User: Which surface of the saposin B-type domain of human sphingomyelin phosphodiesterase does this 72-residue minibinder cover?

Target: GNLTCPICKGLFTAINLGLKKEPNVARVGSVAIKLCNLLKIAPPAVCQSIVHLFEDDMVEVWRRSVLSPSEACGLLLGSTCGHWD

Starting binder: PPLLFFGAGFLIAAIILYALKNPGLSPEQIDKLTDFIKEEAKKENGEELPEEFEEALERFKKDAEAYMEELA

Modelled complex:
Amino acid sequence: GNLTCPICKGLFTAINLGLKKEPNVARVGSVAIKLCNLLKIAPPAVCQSIVHLFEDDMVEVWRRSVLSPSEACGLLLGSTCGHWD
Amino acid sequence: PPLLFFGAGFLIAAIILYALKNPGLSPEQIDKLTDFIKEEAKKENGEELPEEFEEALERFKKDAEAYMEELA
Repeated sequence: GNLTCPICKGLFTAINLGLKKEPNVARVGSVAIKLCNLLKIAPPAVCQSIVHLFEDDMVEVWRRSVLSPSEACGLLLGSTCGHWD
Repeated sequence: PPLLFFGAGFLIAAIILYALKNPGLSPEQIDKLTDFIKEEAKKENGEELPEEFEEALERFKKDAEAYMEELA
């Protein structure tokens, strides 16, 4: 809903400021798997499967090499979050 | 800014936002999440993190806690 949009934008701001220097796809996947396991969202094998599925789709996202928090959150949450709310 | 930096942000944000909605995150899990992000940022930036990063992360933490309280 509406409340997740500001959370997403703030999160992307923090990630872009702190993690934007990571150049390696394998490291990106490792960080995401560790996070999935840390939050106990799913069993480890499921976390690996979800991340690997995202890795297969990352080529399309990477073609938009730098996205603002609004643009990234529009892709994640829908077009209303992609424009300034 | 390299494509890989955006890729990491997208996956990380997707996982976090999914967890906030399904099943939701406890205050302890939000603390662990923000600590994890901070530690990963230190690997890239050293022990002294940008003030803007600290502010953005704290804002995220407060907003996530407020969101979870509204759902309760």

Expert: A largely helical, hydrophobic surface, including target Ile7, Leu11, Phe12, Val31 and Leu35, with charged Glu22 and Arg27 alongside. The binder meets it with an N-terminal loop and three helices. All structures and binding outcomes here are computed predictions, not measurements.

User: Does p.Ile15Leu with p.Ala56Gly in the binder damage the interface?

Expert: Yes, predicted binding suffers. Binder Ile15 originally rests against target Ala32, Leu35 and Cys36, and binder Ala56 against target Thr13 and Ala14. The variant cannot be placed reliably, so contacts cannot assign blame. The starting design remains the baseline.

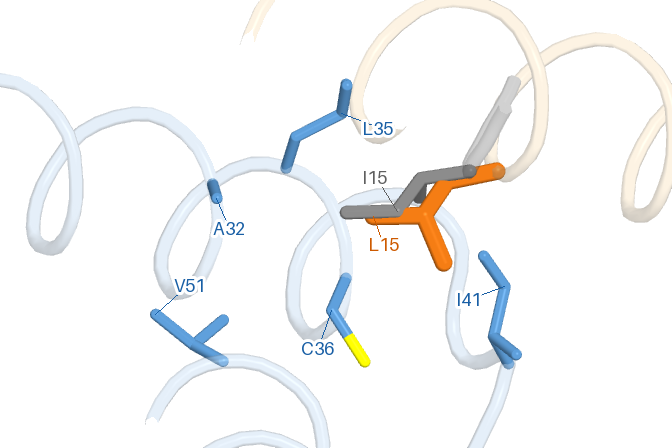
The p.Ile15Leu site, old side chain gray and new orange, with target Ala32, Leu35 and Cys36 in blue. These views use one predicted model apiece and draw its polar contacts as dashes; the text goes by what most predictions agree on, which may be fewer bonds.

User: Suppose someone swaps in p.Glu44Asp. Is that an upgrade?

Expert: Yes, a slight predicted upgrade, and it becomes the baseline. In the binder's second helix, Glu44 sits near the similarly negative target Glu22. The shorter aspartate forms a salt bridge with target Arg27 instead, so better charge pairing may explain the gain.

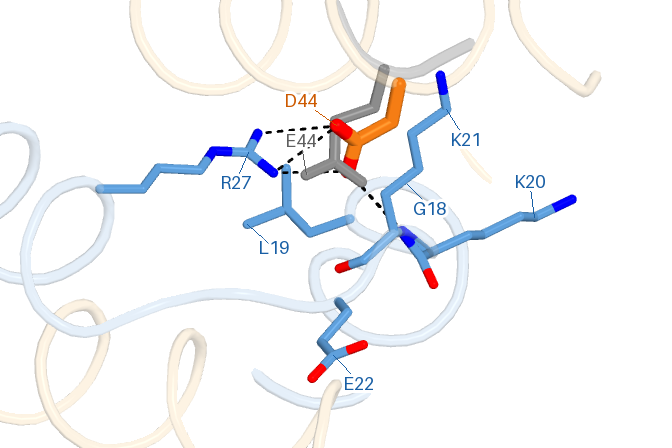
The p.Glu44Asp site with target Lys21, Glu22 and Arg27.

User: Is p.Phe5Asn with p.Gly9Pro an upgrade over the baseline?

Expert: No, it's a predicted sideways move, so neither is kept. Both positions previously make little contact. Binder Asn5 now reaches target Val66, and binder Pro9 meets target Phe12, Ile15 and Asn16, but losses elsewhere may offset this.

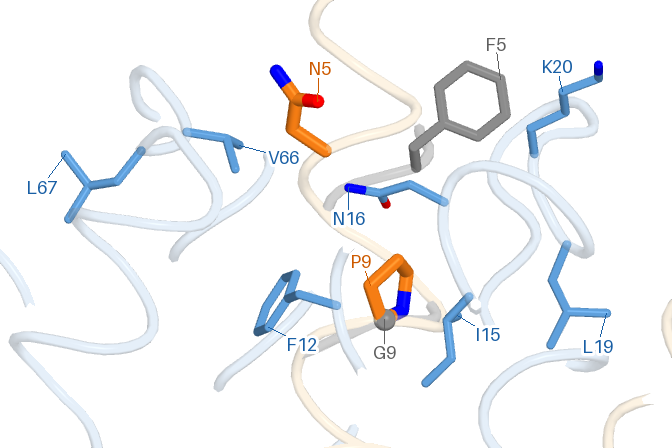
Replacements p.Phe5Asn and p.Gly9Pro with target Phe12, Ile15, Asn16 and Val66.

User: If p.Phe6His is the only difference, does binding remain the same?

Expert: Yes, it is expected to stay about level, and the baseline stands. This loop position trades target Trp62 for Val61 and Leu75 while keeping Leu67, suggesting that either ring can find partners.

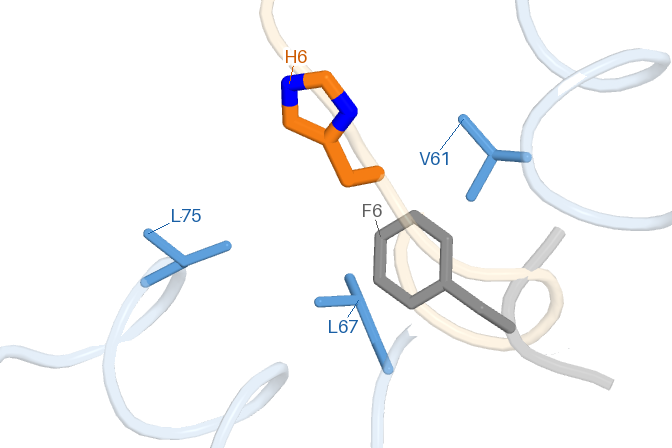
The p.Phe6His site with target Val61, Leu67 and Leu75, the old binder overlaid on the new pose.

User: Can you tell me whether p.Leu4Ala with p.Asp44Glu damages the interface?

Expert: Yes, modelled binding suffers slightly, so both are dropped. Binder position 4 goes from grazing target Trp62 to contacting Val66. Restoring binder Glu44 loses its salt bridge to target Arg27 and again approaches target Glu22, consistent with the earlier preference for aspartate.

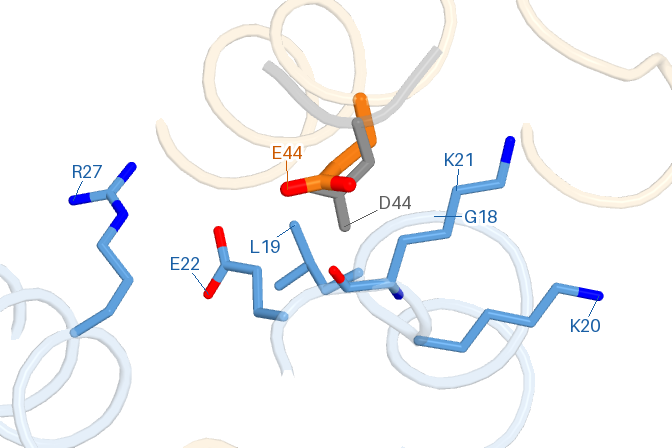
The p.Asp44Glu site with target Lys21, Glu22 and Arg27.

User: Suppose p.Ala13Thr and p.Asn45Tyr go in together. Is that an upgrade?

Expert: Yes, a predicted upgrade, and both join the baseline. In the first helix, binder Thr13 keeps target Leu11 and exchanges Phe12 for Leu76. Binder Asn45 hydrogen-bonds to the target's backbone at Gly18; tyrosine bonds at Leu17 instead and lies against Gly18 and Lys21. The larger side chains may fill the interface better, though neither earns separate credit.

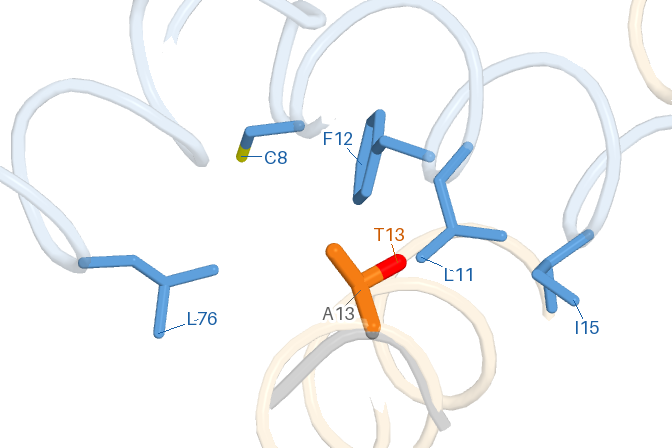
The p.Ala13Thr site with target Leu11, Phe12 and Leu76.

User: Is p.Ile37Tyr an upgrade over that baseline?

Expert: No, the prediction is a sideways move, and isoleucine stays. This second-helix position already touches target Ile15. Tyrosine adds a hydrogen bond to that residue's backbone and reaches target Gly18 and Leu19, but contacts lost elsewhere may cancel the benefit.

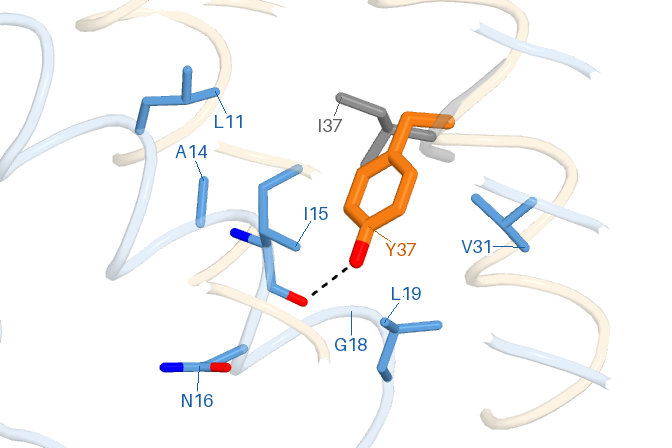
The p.Ile37Tyr site with target Ile15, Gly18 and Leu19.

User: With p.Leu3Phe as the only difference, does binding stay the same?

Expert: Yes, computed binding is about the same, so the baseline holds. Binder Leu3 lies along target Arg63 through Val66, whereas phenylalanine meets target Met58. The loop seems to relocate without gaining overall.

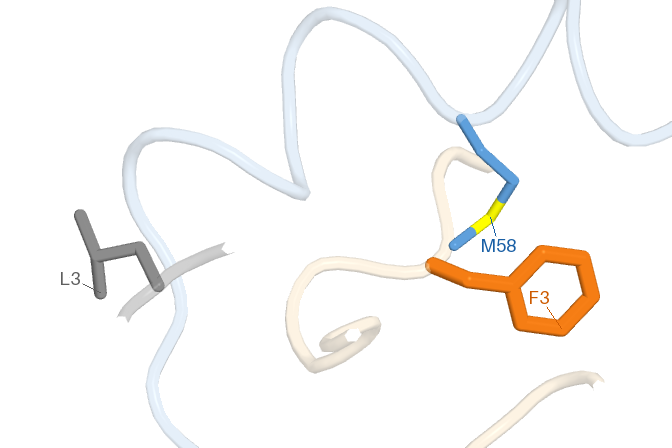
The p.Leu3Phe site with target Met58, the old binder overlaid on the new pose.

User: Does p.Ala56Gly with p.Asp63Phe harm the interface?

Expert: Yes, binding is predicted to suffer, and both third-helix replacements are discarded. Binder Gly56 loses most of alanine's contact with target Ala14, while binder Phe63 meets only target Ile7, as aspartate does. Glycine might loosen the helix, but this pair doesn't isolate the cause.

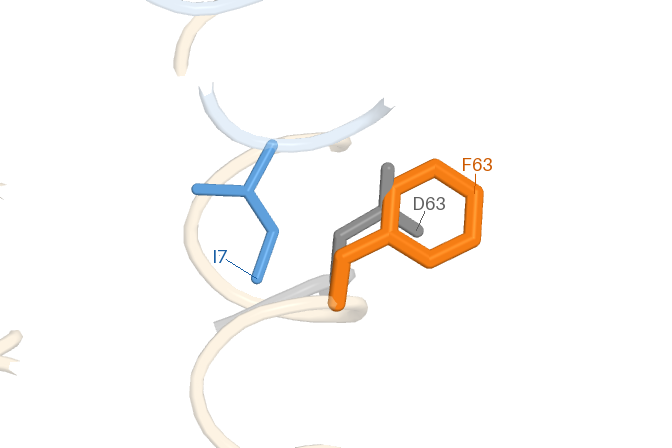
The p.Asp63Phe site with target Ile7.

User: Suppose someone swaps in p.Tyr45Phe. Is that an upgrade?

Expert: No, more of a wash in the prediction, so tyrosine stays. Removing the hydroxyl removes the hydrogen bond to target Leu17, while the ring still covers target Gly18 and Lys21. That bond appears dispensable.

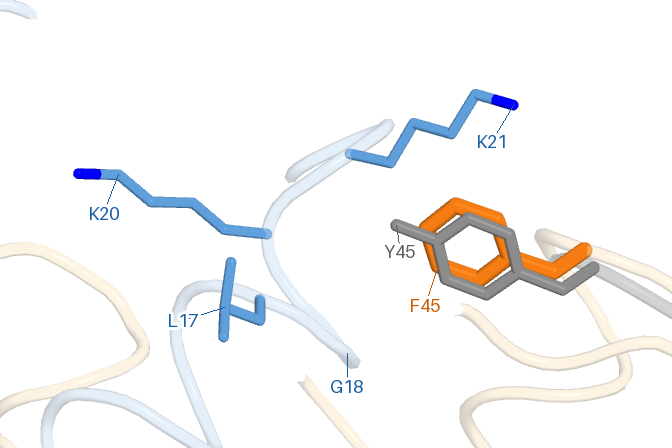
The p.Tyr45Phe site with target Leu17, Gly18 and Lys21.

User: Is the variant with p.Ile12Asn, p.Ala14Ile and p.Tyr18Leu an upgrade?

Expert: No, it's a large predicted downgrade and isn't kept. In the baseline, binder Ile12 contacts target Ile15 and Val31, binder Ala14 grazes target Leu76, and binder Tyr18 meets target Ile41. A polar asparagine plausibly suits that oily patch poorly, but three replacements and no trustworthy bound structure leave the cause open.

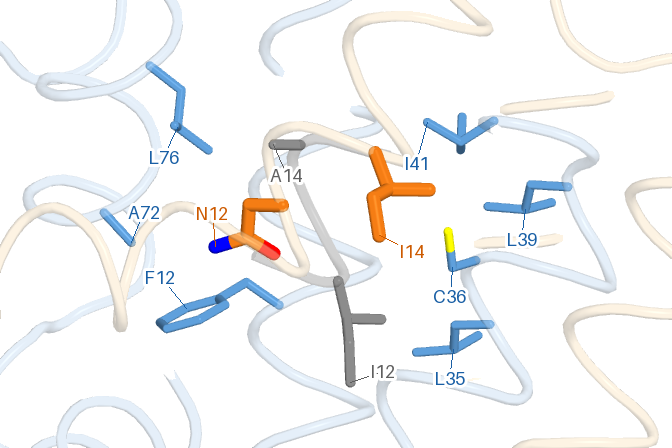
Replacements p.Ile12Asn and p.Ala14Ile with target Phe12, Leu35 and Leu76, the old binder overlaid on the new pose.

User: If p.Phe10Leu and p.Ala56Gly are the only differences, does binding remain the same?

Expert: Yes, roughly, by prediction, and the baseline stands. Binder Leu10 keeps target Ala72 and Leu76 but gives up Leu75, and binder Gly56 again only brushes target Ala14. So glycine here doesn't always come with a decline.

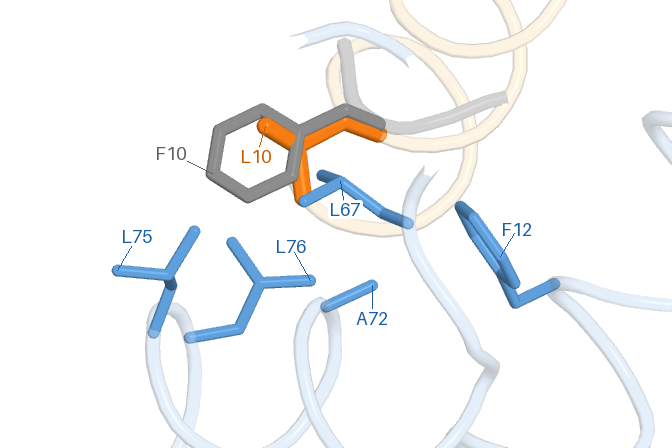
The p.Phe10Leu site with target Ala72, Leu75 and Leu76.

User: Does combining p.Leu3Phe, p.Phe6His and p.Phe10Leu damage the interface?

Expert: No, it is predicted to benefit binding, and all three enter the baseline. Binder position 3 leaves target Arg63 through Val66 for Thr13 and Pro69. Binder position 6 leaves target Phe12, Val66 and Leu67 for Pro23 and hydrogen bonds with Asn16 and the Arg63 backbone. Binder Leu10 loses target Leu75 but gains Phe12, Trp62 and Leu67. Each replacement appears earlier in a neutral variant, so they may cooperate to reseat the loop.

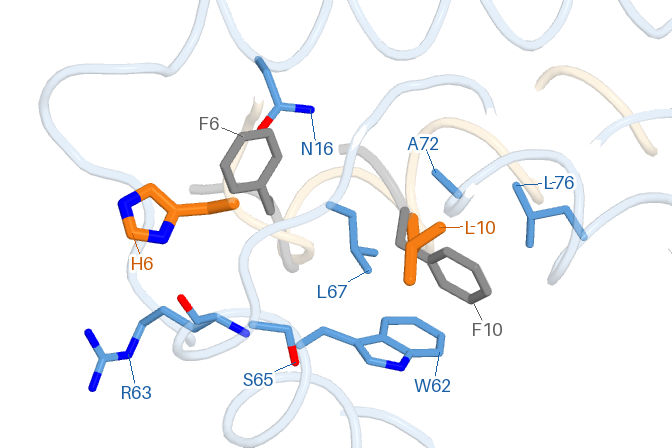
Replacements p.Phe10Leu and p.Phe6His with target Asn16, Trp62, Arg63 and Leu67.

User: Suppose p.Leu4Phe and p.Thr13Val go in. Is that an upgrade?

Expert: No, a computed downgrade, so neither stays. Binder Val13 keeps threonine's partners and adds target Phe12. Binder position 4 abandons target Val66 and Ser68 for Asn16, Leu19, Lys20 and Pro23, and its loop neighbours lose contacts. That rearrangement may be the cost, though valine cannot be cleared.

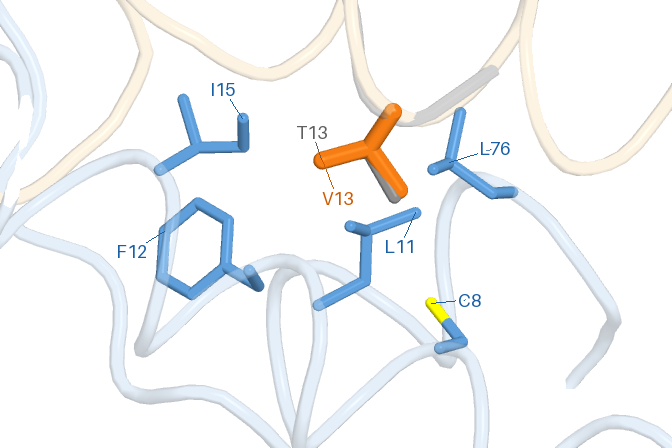
The p.Thr13Val site with target Leu11, Phe12 and Leu76.

User: Is p.Gly7Tyr an upgrade over the baseline?

Expert: No, it's a predicted downgrade, and glycine stays. At the start of the first helix, binder Gly7 makes backbone-to-backbone hydrogen bonds with target Trp62 and Ser65. Tyrosine touches target Val25, Val28 and Trp62 but loses those bonds, probably because its bulk prevents such a close approach.

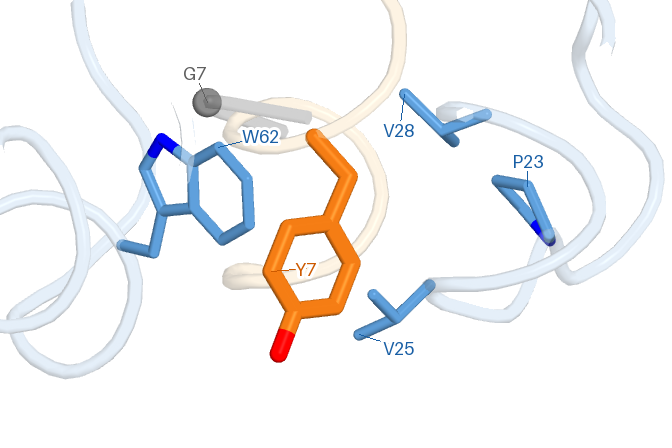
The p.Gly7Tyr site with target Val25, Val28 and Trp62, the old binder overlaid on the new pose.

User: If only p.Gly9Ala and p.Ile12Pro differ, does binding remain the same?

Expert: No, it is expected to decrease, and the baseline holds. Binder Ala9 firms up glycine's faint contact with target Phe12 and Ile15, while binder Pro12 retains target Ile15, Val28 and Val31. These contacts don't explain the decline; proline, lacking a backbone amide hydrogen, may destabilize the helix.

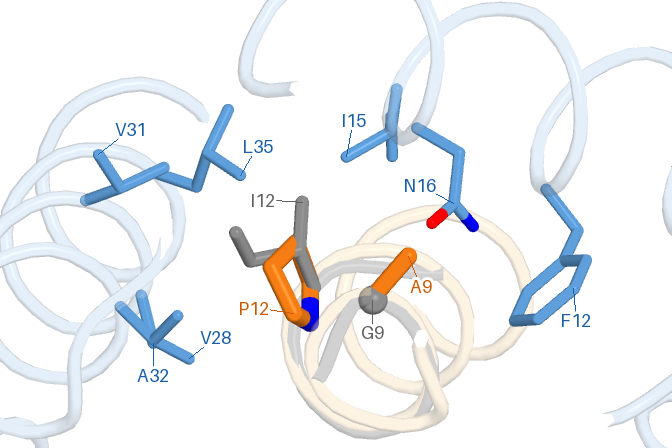
Replacements p.Ile12Pro and p.Gly9Ala with target Phe12, Ile15, Val28 and Val31.

User: Which design comes out best, and what does this target want?

Expert: The best carries p.Leu3Phe, p.Phe6His, p.Phe10Leu, p.Ala13Thr, p.Glu44Asp and p.Asn45Tyr. Its predicted binding is far better than the starting design's, with moderate confidence in the interface.

Final binder: PPFLFHGAGLLITAIILYALKNPGLSPEQIDKLTDFIKEEAKKDYGEELPEEFEEALERFKKDAEAYMEELA

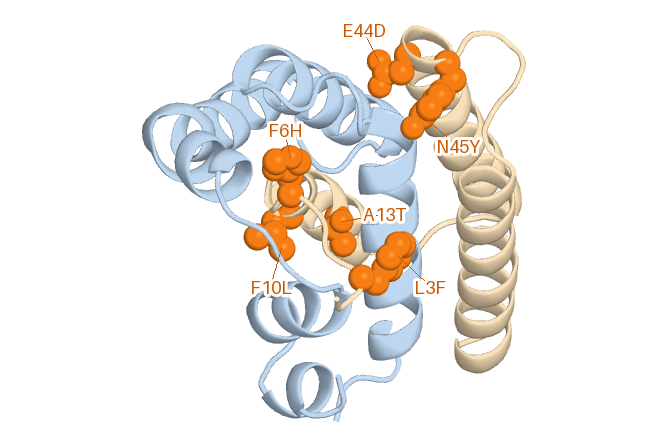
The final complex, target pale blue and binder pale orange, with side chains that differ from the start as orange spheres.

The predictions favor a hydrophobic first helix, with binder Leu10, Leu11, Ile12, Ile16 and Leu17 against the target's nonpolar face. Binder Phe36, Phe53, Phe60 and Tyr67 extend that coverage, though no variant tests them. They also favor a short acid at binder position 44 near target Arg27, and an aromatic ring at 45 together with threonine at 13. Near the binder's N-terminus, they prefer Phe3, His6 and Leu10 as a set, with glycine at 7 letting the backbones meet.

They disfavor bulk at binder position 7, glutamate at 44 slightly and, less certainly, asparagine or proline at 12. Extra contacts at one position often bring no predicted gain when others are lost elsewhere.